Client: My target is small ribosomal subunit protein uS10: MSQQARVRLAGTSPEDLDDICADVREIANKTGVELSGPVPLPTKTLEVPSRKSPDGEGTATWEHWEMRVHKRLIDIDADERALRQLMRIQVPNDVSIEIVLED

My starting binder is a nanobody: QVQLVESGGALVQPGGSLRLSCAASGFTSSISIMRWYRQAPGKEREWVAGILLSSGATSYEDSVKGRFTISRDDARNTVYLQMNSLKPEDTAVYYCAANGVFPPPPGGRAYYWGQGTQVTVSS

Backbone model:
């Protein structure tokens, strides 16, 4: 195996992230490639600004929304069969996925 | 803050060819994966093809392999789907999708979808 895929997952539902991690593990098992991780990273809190007056009139009072971002990191050997299945993974709308090929 | 616009959908006869385009705007370098999906009436949306923008690596659903080709513009803001040897079962609304920034900013989206472009393969 000469190539590795680095899969980064981020989202607001740790259960959804763990389901995707299980899917990646199943891909590794079915295609016979090696997998490292998943590595859970610390949860990040993001602030989401929101105006109380959508029209922009008067005092601009911002309401504070918090979004908790959970993260996972997986490295998987990416031969042709594994990469095809990685690209097919259907993730929920609340999950961001990044796949980068590394040597 | 990212918009994807598909174009190129049309009515074609079986055996014909069609090229779909997906133009991205509102961002430049935050996307790592561009994908094409399709949804036929009464069916769930299915993945068709994907391209990793860091390497240019491509992959295809088995039923379209050899007939469809995904490619990108050197400017990296437009992705194409060349569809050859079209069959009636290729009839669907075709969507492009892109991952958002990683991780998403507050108020941002994990995924962005285009509005879809209709492809109809019929005599």
């Amino acid at each position: 195996m000469s190539q590795q895929a680095r899969v980064r997952l981020a989202g607001t539902s740790p259960e959804d992230l763990d389901d995707i991690c299980a899917d990646v593990r199943e891909i590794a098992n079915k295609t016979g490639v090696e997998l490292s991780g998943p590595v859970p990273l610390p949860t990040k809190t993001l602030e989401v600004p929101s105006r109380k007056s959508p029209d922009g009139e008067g005092t601009a009072t911002w309401e504070h929304w918090e979004m908790r971002v959970h993260k996972r990191l997986i490295d998987i050997d990416a031969d042709e069969r594994a990469l095809r299945q990685l690209m097919r993974i259907q993730v929920p709308n609340d999950v961001s996925i990044e796949i980068v090929l590394e040597d | 803050q990212v918009q994807l616009v598909e174009s190129g959908g049309a009515l074609v006869q079986p055996g014909g060819s069609l090229r779909l385009s997906c133009a991205a705007s509102g961002f430049t370098s935050s996307i790592s994966i561009m994908r094409w999906y399709r949804q036929a009436p009464g069916k769930e949306r299915e993945w068709v093809a994907g391209i990793l923008l860091s390497s240019g690596a491509t992959s295809y659903e088995d039923s379209v392999k050899g007939r469809f080709t995904i490619s990108r513009d050197d400017a990296r803001n437009t992705v194409y789907l060349q569809m050859n040897s079209l069959k009636p079962e290729d009839t669907a609304v075709y969507y492009c999708a892109a991952n958002g920034v990683f991780p998403p900013p507050p108020g941002g989206r994990a995924y962005y979808w285009g509005q879809g472009t209709q492809v109809t393969v019929s005599s």

Where do they meet?

Consultant: Every structure and effect I describe is a computed prediction rather than a measurement. Numbering runs sequentially along each chain, without an antibody scheme.

The site spans a target helix carrying R84, M87 and R88, the following loop, and a strand from S96 to L101. The binder's I33 and L52 cover a hydrophobic patch formed by target M87, I99 and L101, while CDR3 lies against the strand. In the binder's framework, W47 rests on the helix, and E61 and D62 form salt bridges with its arginines.

Client: In CDR1, I33 rests against target I99. Does I to Y at position 33 weaken the interaction?

Consultant: No, the predicted interaction is essentially unaffected. Tyrosine also rests on target I99, so the ring apparently does the same job. The starting design remains the parent, the best design so far, on which each mutant is built and judged.

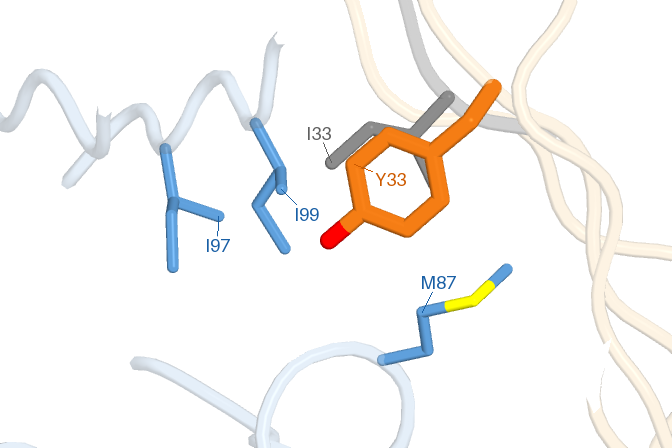
I to Y at position 33 near target M87, I97 and I99, with the old side chain gray, the new one orange and target residues blue. The close-ups each come from a single predicted structure, whose polar contacts are dashed; the text counts only contacts that most of the models share.

Client: S55 in CDR2 only grazes target L101. What's S to D at position 55 likely to do to binding?

Consultant: Likely diminish it. The mutant has no reliably predicted position on the target, so its contacts are unknown. A charge beside a hydrophobic leucine may be costly.

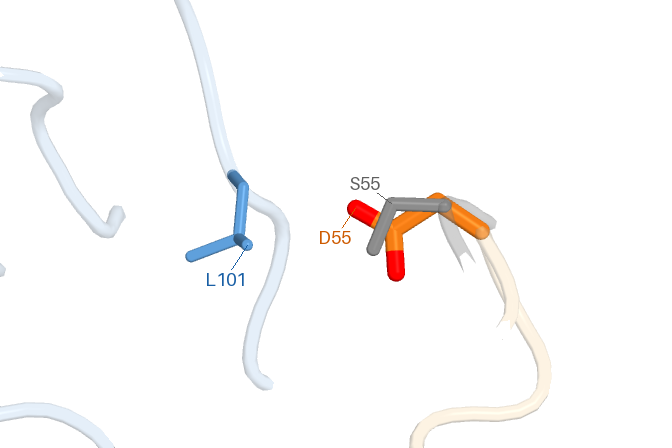
S to D at position 55, beside target L101.

Client: G100 in CDR3 has marginal contact with target S96. Would you keep G to L at position 100 or drop it?

Consultant: Keep it; predicted binding improves, and this becomes the parent. Leucine only brushes target S96 and I97, but binder S32 and S54 gain hydrogen bonds to the target backbone at I97 and I99. Binder P103 takes over target A10 from F102, and W47 loses a hydrogen bond. Replacing a flexible glycine may help indirectly, by settling the loops along the strand.

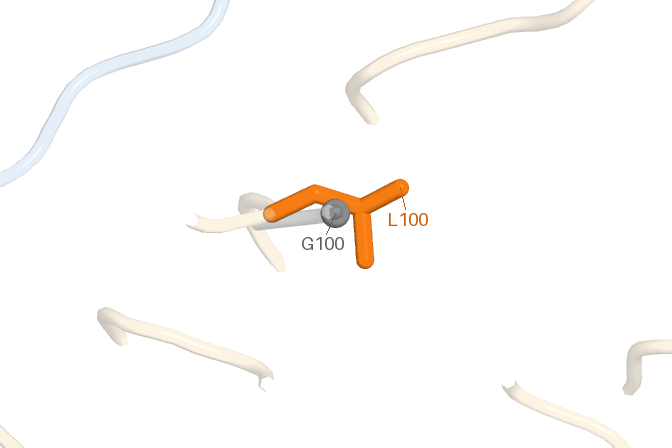
G to L at position 100, with no target residue near enough to draw.

Client: Back to binder I33, which contacts target I99. Does I to M at position 33 reduce affinity?

Consultant: No, it raises predicted affinity. Methionine touches both M87 and I99 of the target, although binder S54 loses its hydrogen bond. A flexible, unbranched side chain plausibly suits the space between helix and strand. The parent now carries M33 and L100.

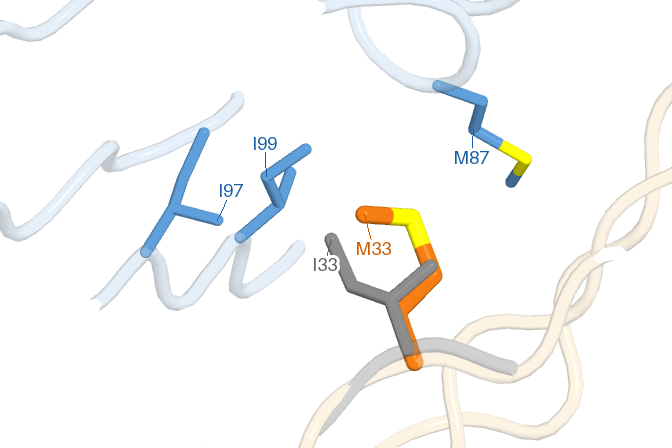
I to M at position 33, with target M87, I97 and I99.

Client: L52 in CDR2 covers target M87, I99 and L101. Consider L to F at position 52. Does it raise, lower or preserve binding?

Consultant: It lowers predicted binding sharply. Phenylalanine trades target L101 for L83, and binder M33 loses both its partners, target M87 and I99. New contacts elsewhere don't compensate. The ring probably crowds its neighbor off the patch.

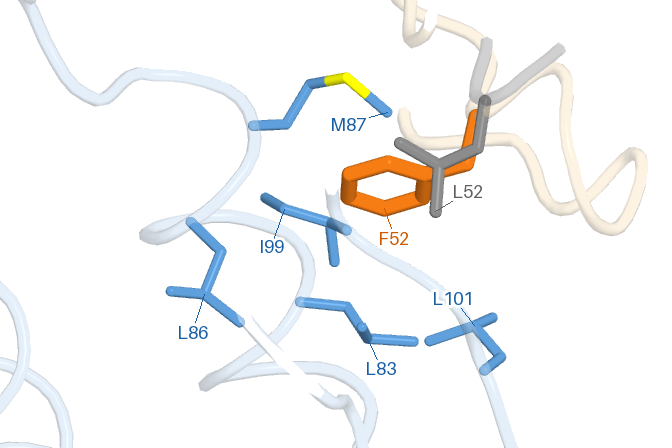
L to F at position 52, among target L83, M87, I99 and L101.

Client: A110 in CDR3 lies against target V95 and S96, and its backbone hydrogen-bonds to that of target N93. Does A to T at position 110 weaken the interaction?

Consultant: No, the modelled interaction is about the same. Threonine keeps the packing and exchanges the backbone pairing for hydrogen bonds to the target backbone at N93 and V95, seemingly an even trade. The parent keeps alanine.

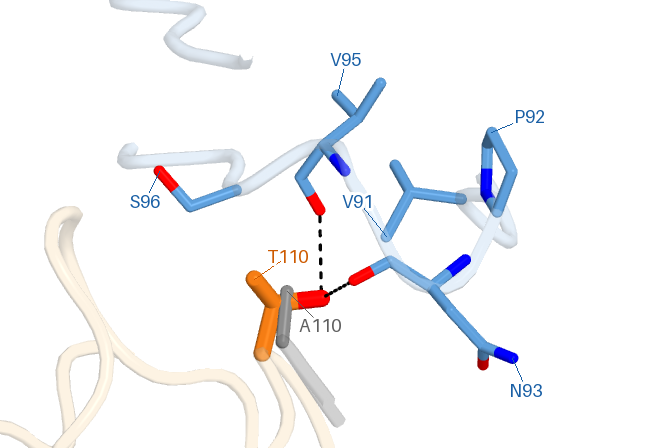
A to T at position 110, near target N93, V95 and S96.

Client: In this parent, F102 of CDR3 just skims target S96. What's F to Y at position 102 likely to do?

Consultant: Likely nothing. Tyrosine makes the same faint contact, and its hydroxyl appears to find no partner. Phenylalanine stays.

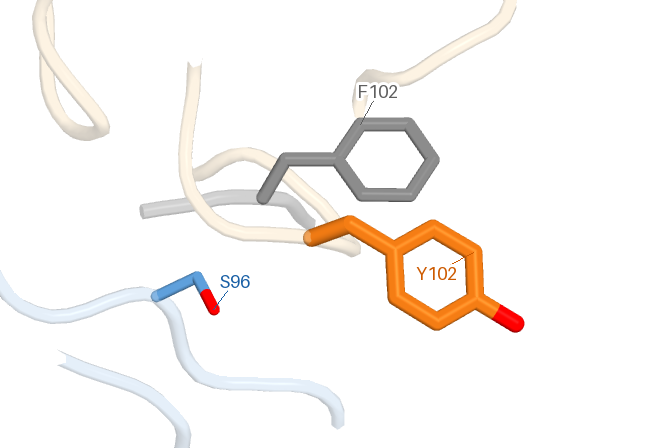
F to Y at position 102, beside target S96.

Client: Binder M33 bridges target M87 and I99. Would you keep M to W at position 33 or drop it?

Consultant: Drop it; predicted binding suffers badly. Tryptophan contacts target I97 and I99 but gives up M87. Since tyrosine is tolerated in the starting design, a ring alone is unlikely to be the problem. The larger double ring may exceed the available room.

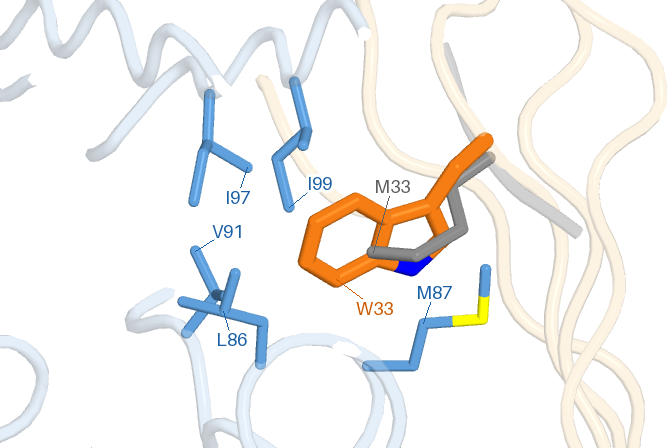
M to W at position 33, among target M87, V91, I97 and I99.

Client: S32 in CDR1 hydrogen-bonds to the backbone of target I97 and touches E98. Does S to M at position 32 reduce affinity?

Consultant: Yes, it greatly reduces computed affinity. Methionine lies along target I97, E98 and I99, but the hydrogen bond is gone. Binder M33 also loses target I99, and binder A110 loses its pairing with target N93. Extra packing seems a poor substitute for a small hydroxyl that holds the strand close.

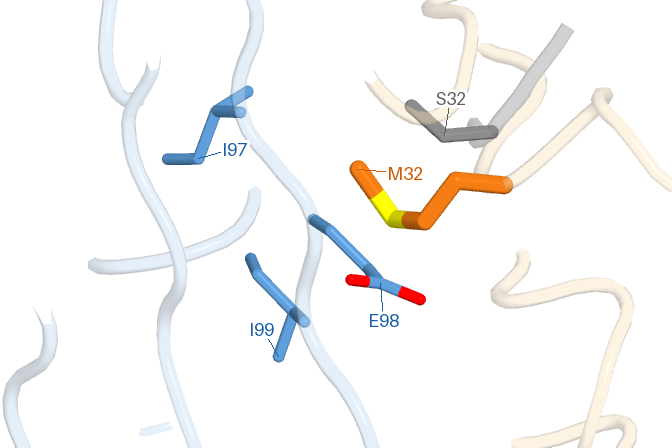
S to M at position 32, alongside target I97, E98 and I99.

Client: R109 in CDR3 hardly reaches target N93. Consider R to S at position 109. Does it raise, lower or preserve binding?

Consultant: It preserves predicted binding. Serine settles against target N93 without benefit, and the arginine's charge appears dispensable. The parent is unchanged.

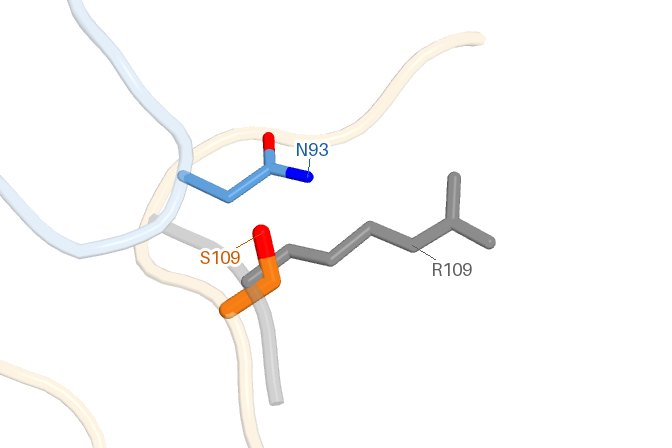
R to S at position 109, next to target N93.

Client: Given that same slight contact, does R to L at position 109 weaken the interaction?

Consultant: No, it is expected to be essentially unaffected. Leucine also leans on target N93. Charged, small polar and hydrophobic residues fare alike, suggesting that this side chain contributes little. The parent retains R109.

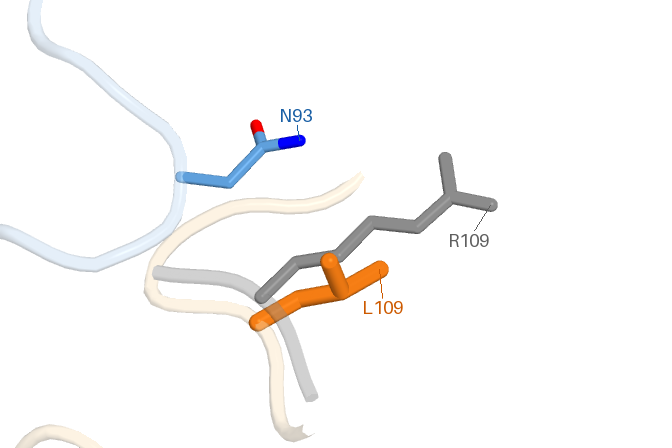
R to L at position 109, next to target N93.

Client: G50 in CDR2 is just within reach of target M87. What's G to W at position 50 likely to do?

Consultant: Likely diminish binding severely. No dependable bound arrangement emerges, so there are no contacts to explain it. My inference is that glycine leaves room for target M87 and tryptophan fills it. A residue with little contact can still matter for the space it leaves.

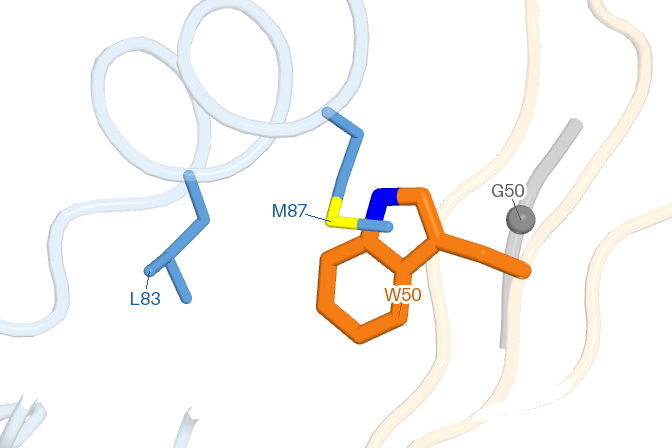
G to W at position 50, near target L83 and M87.

Client: R35 in CDR1 hydrogen-bonds to the target backbone at M87 and I89. Would you keep R to L at position 35 or drop it?

Consultant: Drop it; modelled binding suffers. Leucine scarcely meets target M87 and makes neither bond, and a new one from binder L100 to target S96 doesn't compensate. Arginine probably suits this spot because the end of a helix exposes backbone carbonyls to a long, positively charged donor.

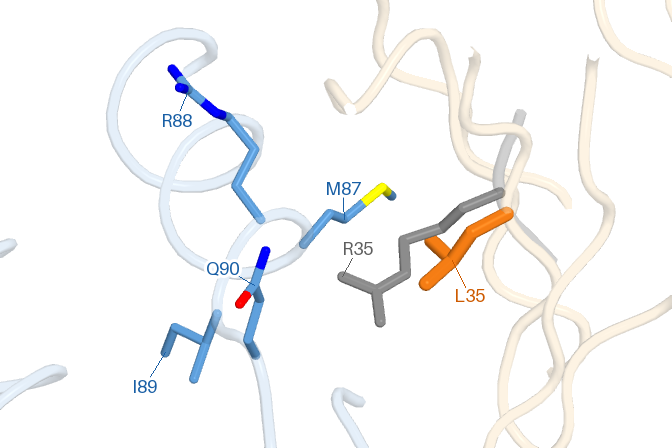
R to L at position 35, with target M87, R88, I89 and Q90.

Client: The binder's N99, in CDR3, sits against target I97. Does N to E at position 99 reduce affinity?

Consultant: Yes, predicted affinity falls steeply, and the mutant cannot be placed on the target with confidence. One possible cause is that glutamate brings a charge against a hydrophobic surface, where shedding water is expensive.

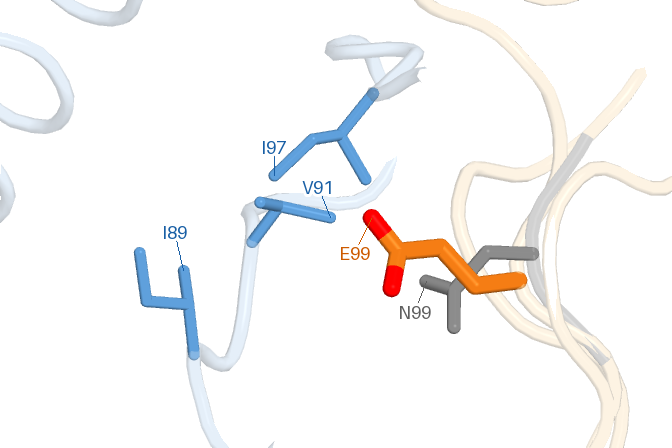
N to E at position 99, overlaid on the parent's pose, with target I89, V91 and I97.

Client: Binder A110 still pairs with the backbone of target N93 and touches V95 and S96. Consider A to Y at position 110. Does it raise, lower or preserve binding?

Consultant: It raises predicted binding. Tyrosine keeps the backbone pairing and spreads across target N93, D94, V95 and S96. Binder W47 and L100 gain hydrogen bonds and binder F102 reaches target V69, though binder M33 loses target M87 and binder Y111 loses target V91. Broader coverage of the loop with the pairing intact is the likely benefit. Y110 joins M33 and L100 in the parent.

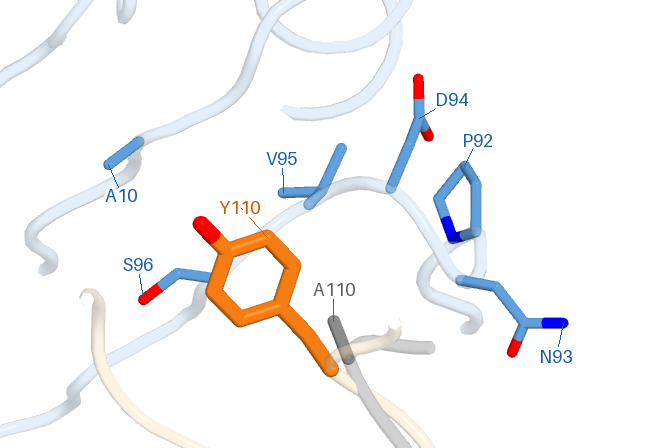
A to Y at position 110, with target A10 and P92 through S96.

Client: Binder Y110 now covers target N93 through S96. Does Y to I at position 110 weaken the interaction?

Consultant: Yes, it weakens the predicted interaction. Isoleucine holds on to target D94, V95 and S96 but loses both the packing and the backbone bond at N93. Threonine also lacks that pairing, so branching close to the backbone may disfavor it, and isoleucine has no hydroxyl to compensate.

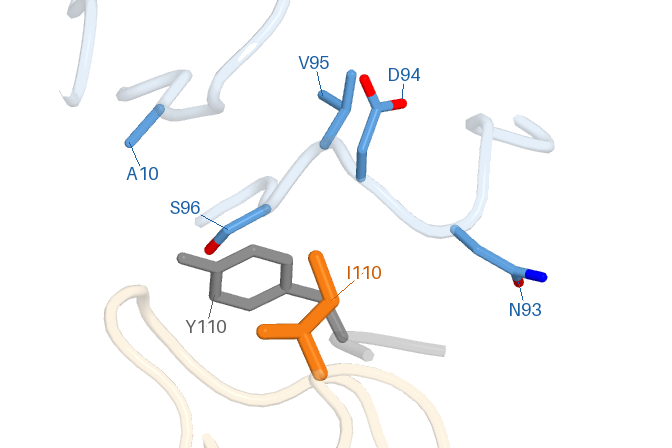
Y to I at position 110, with target A10 and N93 through S96.

Client: Starting from that same tyrosine on the target loop, what's Y to G at position 110 likely to do?

Consultant: Likely diminish binding. Glycine retains the backbone bond to target N93 but none of the packing. Together with the isoleucine mutant, this suggests that tyrosine's advantage comes from supplying both.

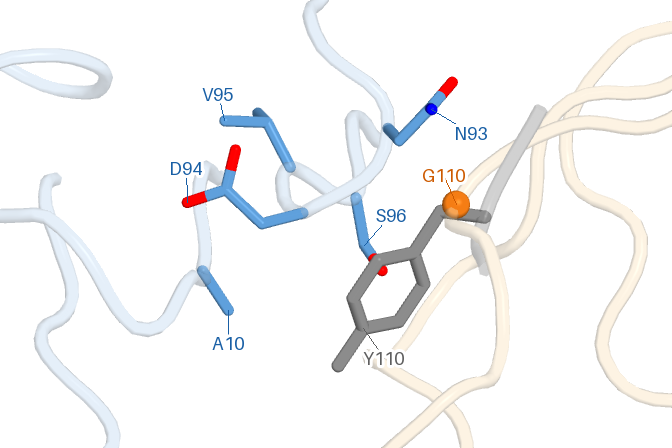
Y to G at position 110, with target A10 and N93 through S96.

Client: Binder F102 now lies against target K44 and V69, and its backbone hydrogen-bonds to target S96. Would you keep F to R at position 102 or drop it?

Consultant: Drop it; computed binding suffers. Arginine finds no lasting contact with the target, although binder V101 picks up a bond to target S96. Losing the ring's packing and bringing a positive charge near target K44 could both contribute.

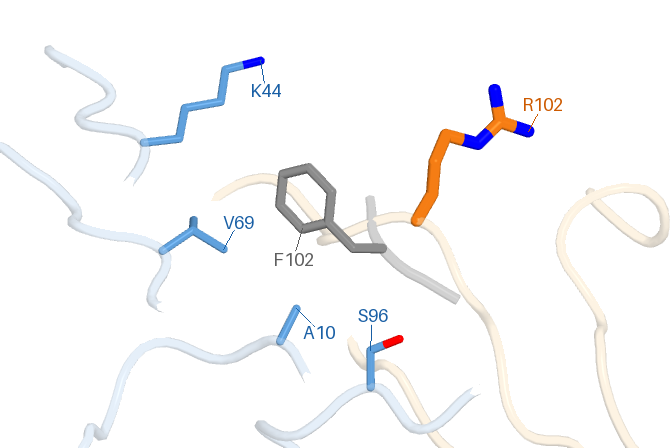
F to R at position 102, among target A10, K44, V69 and S96.

Client: Binder S32 still bonds to the backbone of target I97 and touches E98. Does S to Y at position 32 reduce affinity?

Consultant: Yes, it reduces predicted affinity by a wide margin, leaving no trustworthy bound structure. Tyrosine has a hydroxyl, but presumably holds it too far out to replace serine's. As with methionine, bulk seems unwelcome this close to the strand.

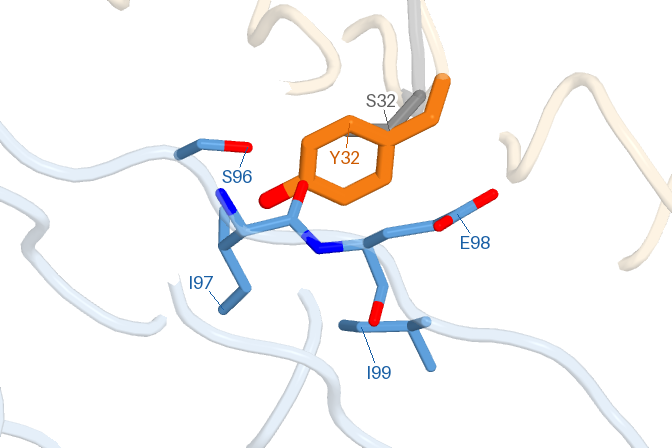
S to Y at position 32, overlaid on the parent's pose, with target S96 through I99.

Client: Which design comes out best overall?

Consultant: The one with three replacements: G to L at position 100, I to M at position 33 and A to Y at position 110. Its predicted binding is far better than the starting design's, and its interface is modelled with confidence.

Its sequence is: QVQLVESGGALVQPGGSLRLSCAASGFTSSISMMRWYRQAPGKEREWVAGILLSSGATSYEDSVKGRFTISRDDARNTVYLQMNSLKPEDTAVYYCAANLVFPPPPGGRYYYWGQGTQVTVSS

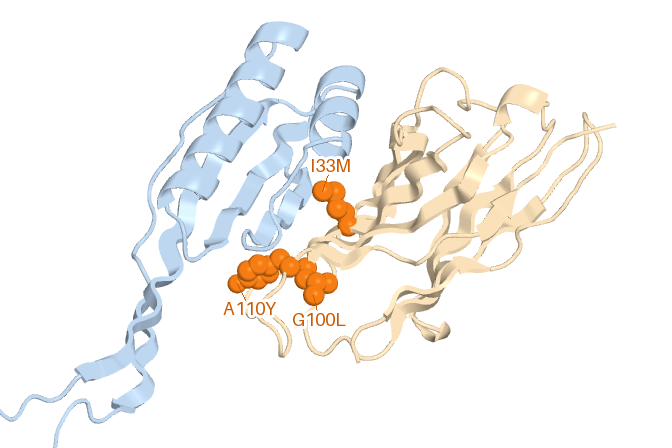
The whole final complex, with the target pale blue, the binder pale orange and the side chains that differ from the start as orange spheres.

Client: So what does this target want from a binder?

Consultant: The predictions favor hydrogen bonds to its exposed backbone, from a small serine at binder position 32, an arginine at 35 and the main chain at 110. Over the hydrophobic patch they favor moderately sized aliphatic side chains, methionine at 33 and leucine at 52, with glycine at 50. In CDR3 they favor neutral asparagine at 99, leucine over glycine at 100, a ring at 102 and tyrosine at 110 across the target loop. Position 109 is permissive. The binder's W47, D62 and K65 hold the helix through packing and salt bridges, though no mutant tests them.

They disfavor bulk at binder positions 32, 50 and 52, tryptophan at 33, negative charge at 55 or 99, arginine at 102, and giving up R35 or Y110. Broadly, the predictions favor a snug fit where helix meets strand, with backbone bonds preserved and added bulk placed against the target loop.